The starting design is a 124-residue nanobody that rests its CDR2 and CDR3 loops against a largely helical face of an Hpt domain protein from Bacteriovoracales. All structures here are modeled, and the effects on binding are estimates that no experiment has tested.

Target sequence: MLFNDKNLVAMFHGDEDIFLEIKADFIRTYQEMVDRIKDAAKHNDADELQISAHTLKGVLSTFCAEPIKELAFELETMGKEKVTSGALEKTLALEVQMKQLIKELENFDSSSMK

Starting nanobody: QVQLQESGGGLVQAGGSLRLSCAASGRTGDIFVNGWFRQAPGKEREFVAAVLWAIGYRYYADSVKGRFTISRDNAKNTVFLQMNSLKPEDTAVYYCAGAEEFSGLRGPESYDYWGKGTQVTVSS

A model of the two together, with the target as the first chain:
């Protein structure tokens, strides 16, 4: 599982309705966030790579998705250090994990957040 | 240590508008969520609005939806509450709140930092 379900339940305890809204927004928008990073990597735009990866890292922290968050952090660090070599390959690996995360979130029973 | 300070309260006629500001100072770290609460005399503190900054998610109490808007000026570490179409029922002390970790939006216990409050009085 790409997110810590016990931590996620604890984070949203009593706020299931809020979690469901945030989850729906994330499912709708995640590909745009990944595409932003991918575009920055393709164009060797280190500043945009840093900014776009930072944004995704923050969102992944909200979902307790630590393994994928580490990939986003690595991409952010590459952008900060002005090193774009290998960023596209890492972003494609991130994209695969993001799609799996979305599947896991869609199948997740959030009723324990009540 | 983070300090929050509200401003912009006052007396306004029903139907009017006010904009509250919440300035953050000190070592703020990464504030994940900001909220606004209010407390009328003899009532419990109630949730008004919140924003989760990482995803830009904004949530409003039903009583203020469509009338109030929460926003931010990142350059100044200032959070705003734009209050339109004010009603006498909106009369309260308004409190700004913040948390460095998300643990909920609506409960006062979810927030680590609080301002001292600003009075909003809406006359009929």
């Amino acid at each position: 599982m790409l997110f810590n379900d016990k931590n996620l339940v604890a984070m949203f305890h009593g706020d299931e309705d809020i979690f469901l809204e945030i989850k729906a927004d994330f499912i709708r928008t995640y590909q745009e966030m990944v595409d932003r990073i991918k575009d920055a990597a393709k164009h060797n735009d280190a500043d945009e790579l840093q900014i776009s990866a930072h944004t995704l890292k923050g969102v992944l922290s909200t979902f307790c998705a630590e393994p994928i968050k580490e990939l986003a952090f690595e991409l952010e660090t590459m952008g900060k250090e002005k090193v774009t070599s290998g960023a596209l390959e890492k972003t494609l690996a991130l994209e695969v994990q993001m799609k799996q995360l979305i599947k896991e979130l869609e199948n997740f029973d959030s009723s324990s957040m009540k | 240590q983070v300090q929050l300070q509200e401003s912009g309260g006052g007396l306004v006629q029903a139907g009017g508008s006010l904009r509250l500001s919440c300035a953050a100072s000190g070592r703020t770290g990464d504030i994940f969520v900001n909220g606004w609460f209010r407390q009328a005399p003899g009532k419990e503190r109630e949730f008004v609005a919140a924003v989760l900054w990482a995803i830009g998610y904004r949530y409003y109490a039903d009583s203020v939806k469509g009338r109030f808007t929460i926003s931010r000026d990142n350059a100044k570490n200032t959070v705003f509450l734009q209050m339109n179409s004010l009603k006498p029922e909106d009369t309260a002390v308004y409190y700004c709140a913040g948390a460095e970790e998300f643990s909920g939006l609506r409960g006062p216990e979810s927030y680590d930092y609080w301002g001292k409050g600003t009075q909003v009085t809406v006359s009929s």

Numbering runs sequentially along each chain, without an antibody scheme. In CDR2, Leu52, Ile55, Tyr57 and Tyr59 cover a hydrophobic patch made of the target's Ile18, Ile22 and Val59. In CDR3, Phe102 lies against target Met11 and Phe12, and Arg106 forms a salt bridge with target Asp15. Each round mutates the parent, meaning the best nanobody so far, and is judged against it.

Round 1 makes F32N/G104E, in CDR1 and CDR3, where neither residue steadily touches the target. The variant underperforms in silico and cannot be placed reliably, so contacts offer no explanation.

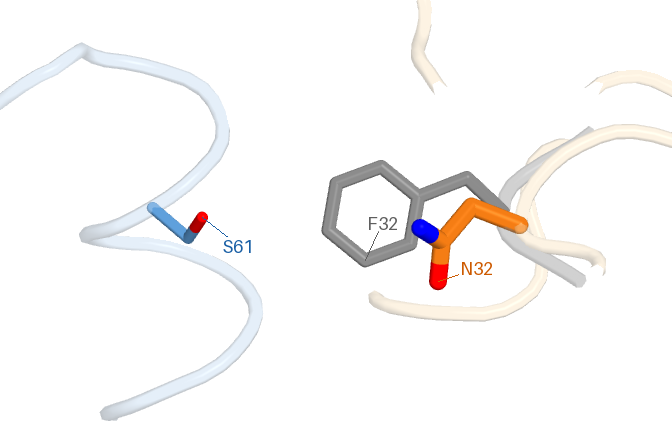
F32N overlaid on the parent's pose near target Ser61, with the old side chain gray, the new one orange and the target blue. These views use one predicted model apiece and draw its polar contacts as dashes; a bond that most other predictions lack is treated as absent in the text.

Round 2 changes CDR3 with S103E/L105P. Ser103 has no lasting contact, and Leu105 grazes target Ile18. The calculation disfavors the pair and finds no dependable pose. Proline may distort the loop, or glutamate may be repelled by acidic target residues.

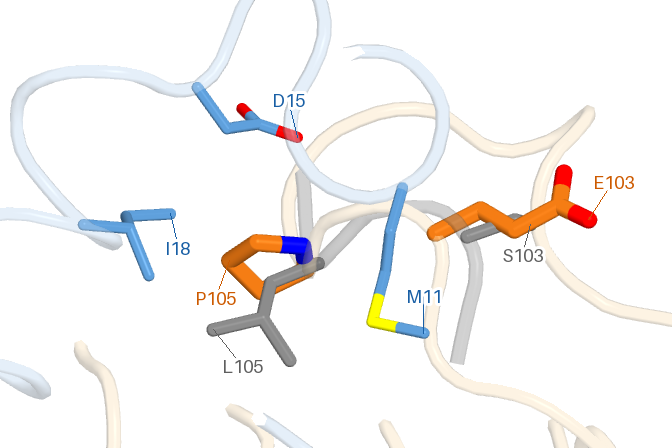
S103E/L105P overlaid on the parent's pose, with target Met11, Asp15 and Ile18.

Round 3, I55P/L105F, replaces that same leucine along with Ile55, which rests on target Ile22 and Val59. Predicted binding is about unchanged, and the parent stays. The nanobody shifts: Pro55 keeps only Val59, Tyr57 loses its hydrogen bond to target Glu21, and Glu101 gains a salt bridge to target Lys69. Gains and losses may cancel.

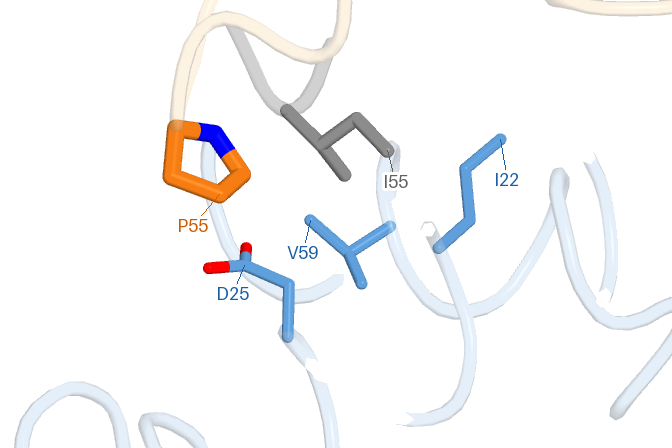
I55P beside target Ile22, Asp25 and Val59.

In round 4, A54S/A99G alters Ala54, which brushes target Thr55 and Val59, and Ala99, a CDR3 residue without steady contact. By the model, this variant is less likely to bind. Its placement is uncertain, though a hydroxyl beside a nonpolar patch or a more flexible CDR3 could be costly.

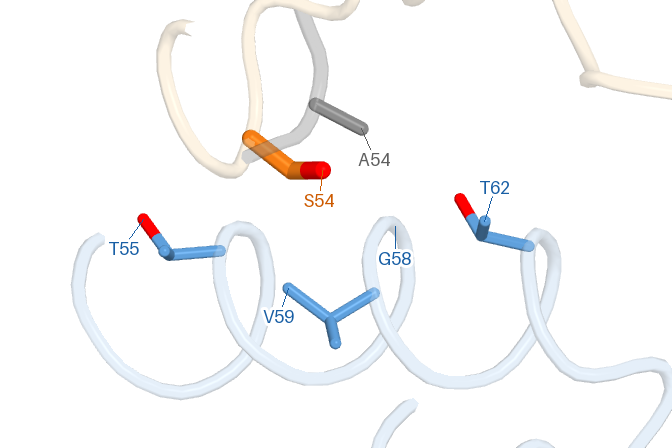
A54S among target Thr55, Gly58, Val59 and Thr62.

Round 5 applies I55L/Y57F in CDR2. Ile55 meets target Ile22 and Val59, while Tyr57 lies along target Ile18, Glu21 and Ile22, hydrogen bonding to the glutamate. The variant outperforms in silico and becomes the parent. Leu55 reaches target Phe26 as well as Val59, and Phe57 still covers Glu21 and Ile22. Leucine, branching farther from the backbone, may fit the patch better, and the hydrogen bond appears dispensable, but the two effects cannot be separated.

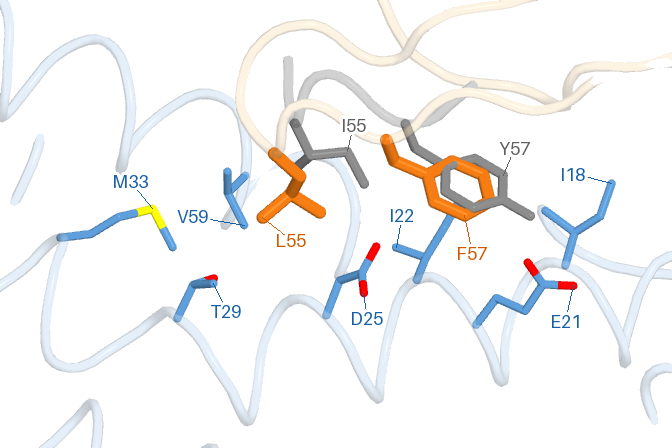
I55L/Y57F with target Ile18, Glu21, Ile22 and Val59.

Round 6 combines L52D/F57Y/R106S. Leu52 and Phe57 share target Ile22, and Arg106 now pairs with target Asp15 and Asp17. The set is predicted to impair binding severely, and no convincing pose emerges. It plausibly suffers from putting a charge against a hydrophobic residue while removing the partner of two aspartates.

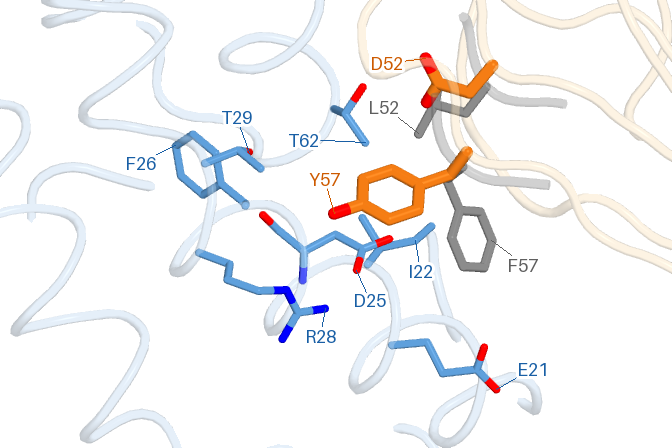
L52D/F57Y overlaid on the parent's pose, near target Glu21, Ile22, Asp25 and Phe26.

Round 7 brings L52I/F102Y. Leu52 touches target Ile22, and Phe102 sits among target Met11, Phe12, Ile22 and Thr62. The calculation favors the pair, and both mutations carry forward. The new residues keep those partners, while Phe32 gains target Val59 and Phe57 gains target Asp25. These conservative changes may seat the whole interface more snugly.

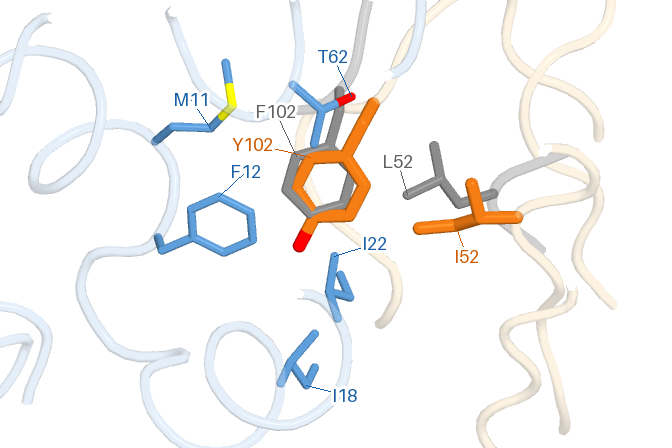
L52I/F102Y with target Met11, Phe12, Ile22 and Thr62.

Round 8, F32Y/L55M/Y102V, involves all three loops. Phe32 lies on target Gly58 and Val59, Leu55 on target Phe26 and Val59, and Tyr102 in the site just described. The variant underperforms badly in silico. Tyr32 trades Val59 for target His54 and Met55 broadens its contacts, but Val102 retains only target Thr62. Losing the ring that spans to Met11 and Phe12 is a likely cost.

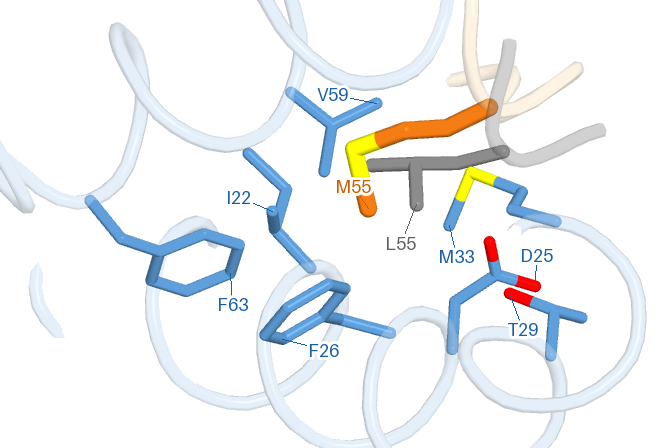
L55M among target Ile22, Asp25, Phe26 and Val59.

In round 9, Y59I/R106F replaces two residues that touch target Ile18, one of them the arginine paired with Asp15 and Asp17. Binding becomes much less likely, by the model. Phe106 keeps Ile18 but cannot form salt bridges, and Ile59 only skims it. Hydrophobic contact seems a poor substitute for charge pairing at this acidic edge.

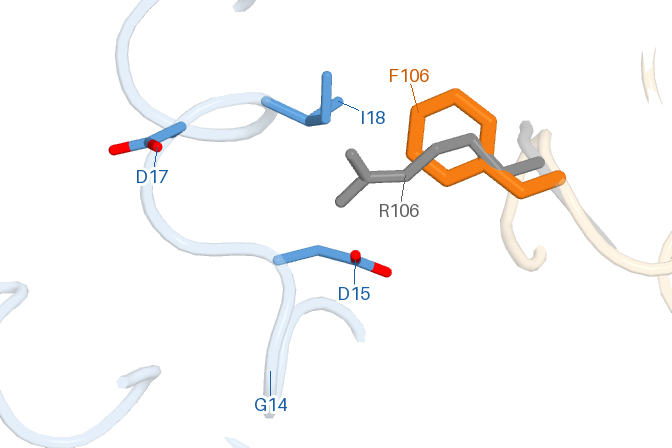
R106F beside target Asp15, Asp17 and Ile18.

Round 10 introduces F32Q/Y59R, exchanging the rings that lie on target Gly58 and Val59 and on target Ile18, respectively. The calculation strongly disfavors it. Arg59 gains salt bridges to target Asp17 and Glu21, yet Gln32 hardly reaches Gly58, and Ile52, Leu55 and Phe57 lose target Ile22, Phe26 and Asp25. New charge pairs apparently fail to repay the disturbed packing.

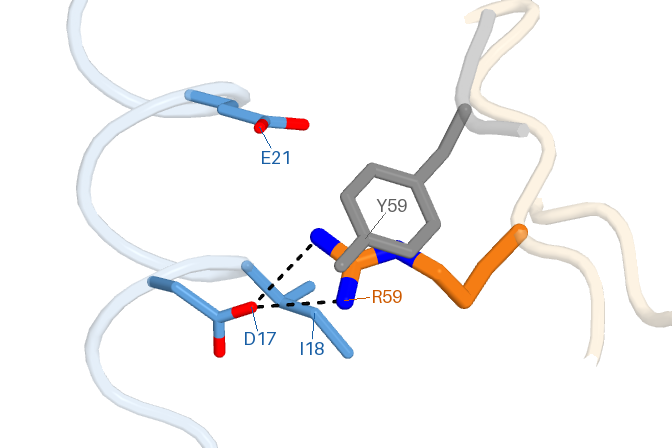
Y59R with target Asp17, Ile18 and Glu21.

Round 11, F32I/F57Y/Y59L, changes those same two rings plus Phe57, which spans target Glu21, Ile22 and Asp25. A large loss of binding is predicted. Tyr57 restores the hydrogen bond to Glu21 and Leu59 holds target Ile18, but Ile32 makes no stable contact. Ile52 and Tyr102 both lose Ile22, and Leu55 leaves target Phe26, suggesting a less well seated core.

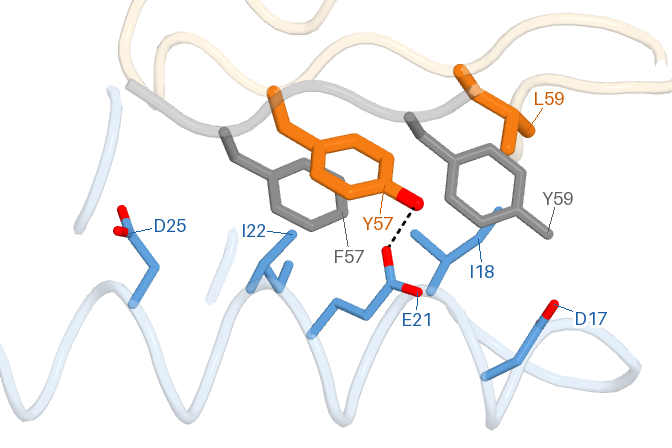
F57Y/Y59L along target Ile18, Glu21, Ile22 and Asp25.

Round 12 makes F32I/A54T. Phe32 covers target Gly58 and Val59, while Ala54 lightly touches target Met33, Thr55 and Val59. In silico, the variant underperforms the parent. Thr54 makes only glancing contacts, and although Tyr102 gains a hydrogen bond to target Asp15, Ile32 again disengages, with the same losses at Ile52 and Leu55. The repetition points toward F32I without isolating it.

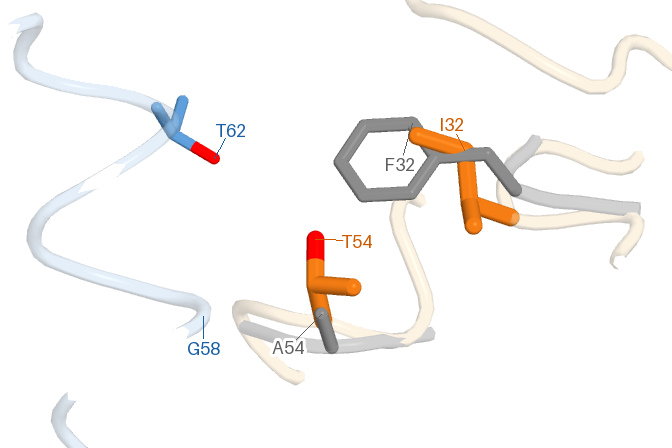
F32I/A54T near target Gly58 and Thr62, with the parent overlaid on the variant's pose.

Round 13 reshapes CDR2 with I52V/L55F/F57W, at residues that together cover target Glu21, Ile22, Asp25, Phe26 and Val59. The model makes this design far less likely to bind. Val52 loses contact, Phe55 leaves Phe26 for target Met33 and Thr55, and Trp57 takes up Phe26 instead. All remain hydrophobic, so size and shape probably matter here too.

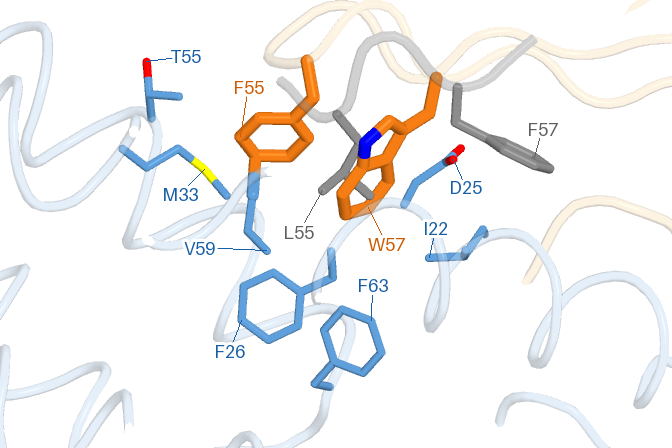
L55F/F57W among target Ile22, Phe26, Met33, Thr55 and Val59.

Round 14, G29F/W53P/A99Q, changes one residue per loop, none in steady contact with the target. The trio is predicted to improve binding and joins the parent. Phe29 lies against target His54 and makes a backbone hydrogen bond to it, while Leu55 adds target Asp25. The CDR1 foothold is a plausible cause, although Pro53 and Gln99, still without partners, could help by shaping their loops.

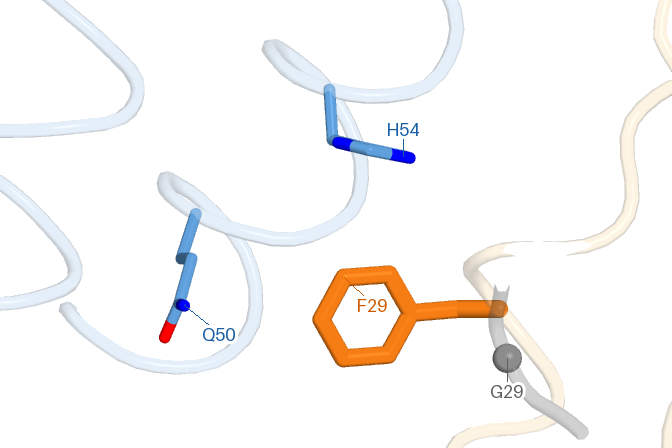
G29F beside target Gln50 and His54.

In round 15, F29L/F57Y alters the ring on target His54 and the ring on target Glu21, Ile22 and Asp25. The calculation has no clear preference, so the parent is retained. Leu29 preserves both His54 interactions and touches target Ile51; Tyr57 gives up Asp25 for target Ile18 and a hydrogen bond to Glu21. Both positions seem to tolerate these substitutes.

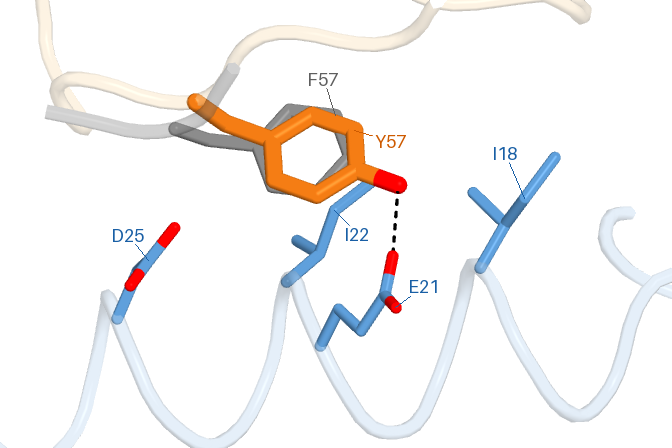
F57Y with target Ile18, Glu21, Ile22 and Asp25.

Round 16 applies F32L/S103R. Phe32 rests on target Gly58 and Val59, and Ser103 has no regular partner. This variant outperforms in silico and takes over as parent. Leu32 keeps only Gly58, and Arg103 makes no steady contact, so these contacts do not explain the gain. Longer-range attraction between arginine and the acidic target is one possibility.

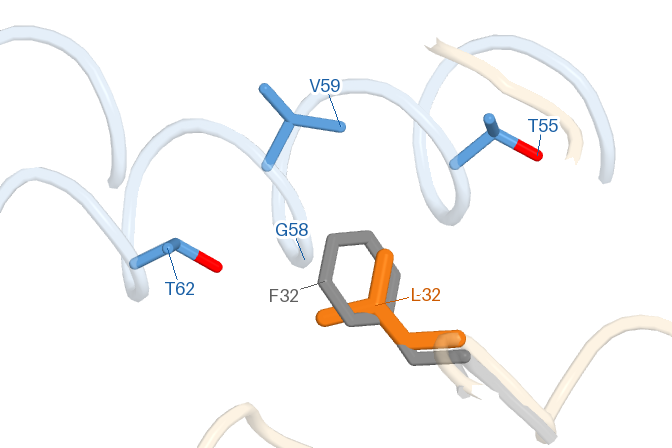
F32L near target Thr55, Gly58, Val59 and Thr62.

Round 17 makes F57L/Y102T, where Phe57 touches target Glu21 and Ile22, and Tyr102 touches target Met11, Phe12, Ile22 and Thr62. The pair is heavily disfavored by the calculation, with no trustworthy pose. As in round 8, a small side chain at binder position 102 probably leaves its site underfilled, though Leu57 may contribute.

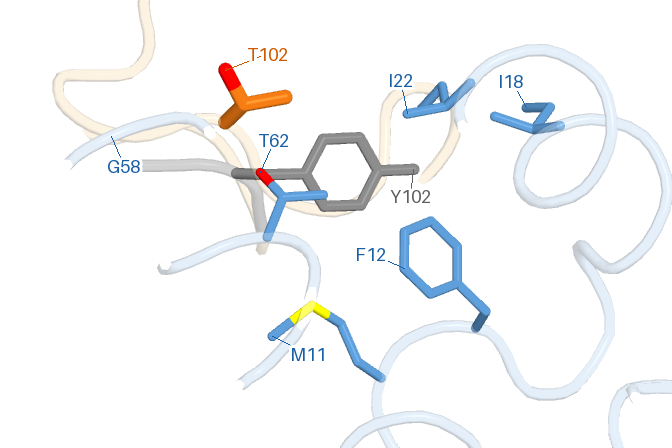
Y102T among target Met11, Phe12, Ile22 and Thr62.

Round 18 introduces L55M/F57M. Leu55 contacts target Asp25, Phe26 and Val59, with a backbone hydrogen bond to target Arg28, and Phe57 lies on Glu21 and Ile22. The changes are predicted to impair binding. Met55 keeps every partner and adds Ile22, while Met57 trades Glu21 for Asp25. Contacts alone say little here, but flexible methionines may cost more to hold in place.

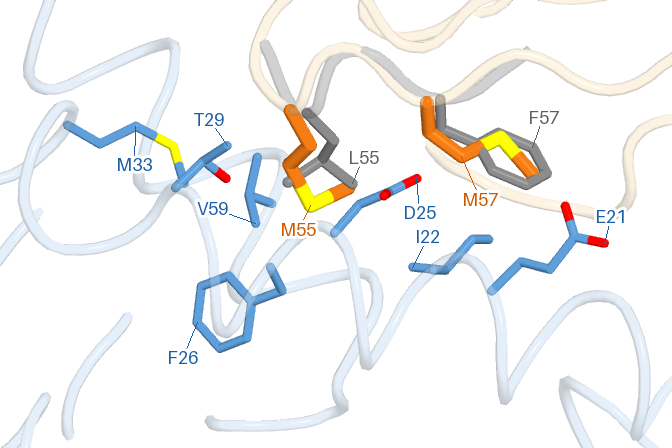
L55M/F57M with target Glu21, Ile22, Asp25, Phe26 and Val59.

Round 19, L105D/R106E, changes Leu105, now resting on target Ile18, and Arg106, paired with target Asp15. By the model, the variant is less likely to bind. Asp105 merely grazes target His13, Glu106 finds no partner, and Tyr59 loses Ile18. Repulsion from the target's acidic edge and lost packing probably outweigh a new backbone hydrogen bond from Gly104 to His13.

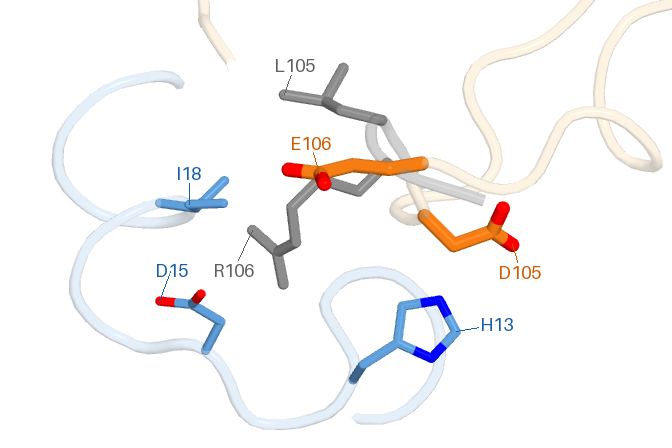
L105D/R106E beside target His13, Asp15 and Ile18.

The best design is the parent from round 16, which carries G29F/F32L/L52I/W53P/I55L/Y57F/A99Q/F102Y/S103R. It far outperforms the starting nanobody in silico, and its interface is predicted with confidence.

Final nanobody: QVQLQESGGGLVQAGGSLRLSCAASGRTFDILVNGWFRQAPGKEREFVAAVIPALGFRYYADSVKGRFTISRDNAKNTVFLQMNSLKPEDTAVYYCAGQEEYRGLRGPESYDYWGKGTQVTVSS

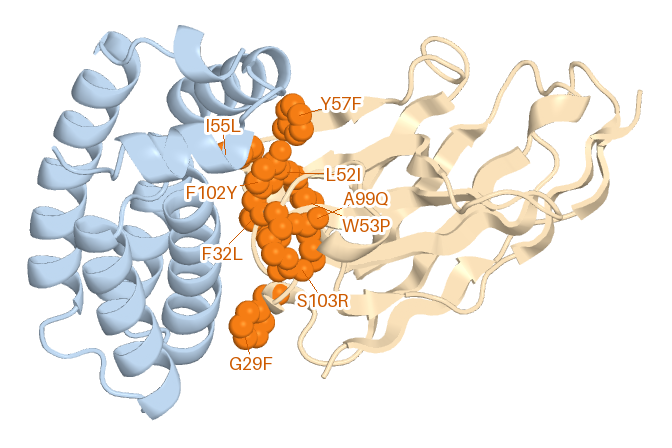
The final complex, with the target pale blue, the nanobody pale orange and the mutated side chains as orange spheres.

Against this target, the predictions favor a closely fitted hydrophobic center in CDR2: Ile52 on target Ile22, Leu55 on target Phe26 and Val59, a phenylalanine or tyrosine at 57 along target Glu21 and Ile22, and Tyr59 on target Ile18. In CDR3 they favor an aromatic ring at 102 against target Met11 and Phe12, Leu105 beside Ile18, and a positive charge at 106 facing target Asp15. CDR1 extends the interface with phenylalanine or leucine at 29 on target Ile51 and His54, and leucine at 32 over target Gly58.

The predictions disfavor designs that shrink binder residue 102, remove Arg106, add acidic residues to CDR3 or position 52, or put polar residues or isoleucine at 32. Bulkier rings or paired methionines at 55 and 57 also fare poorly. Because every round combines mutations, these preferences are inferences, but several rounds suggest that an extra hydrogen bond or salt bridge does not make up for disturbed hydrophobic packing.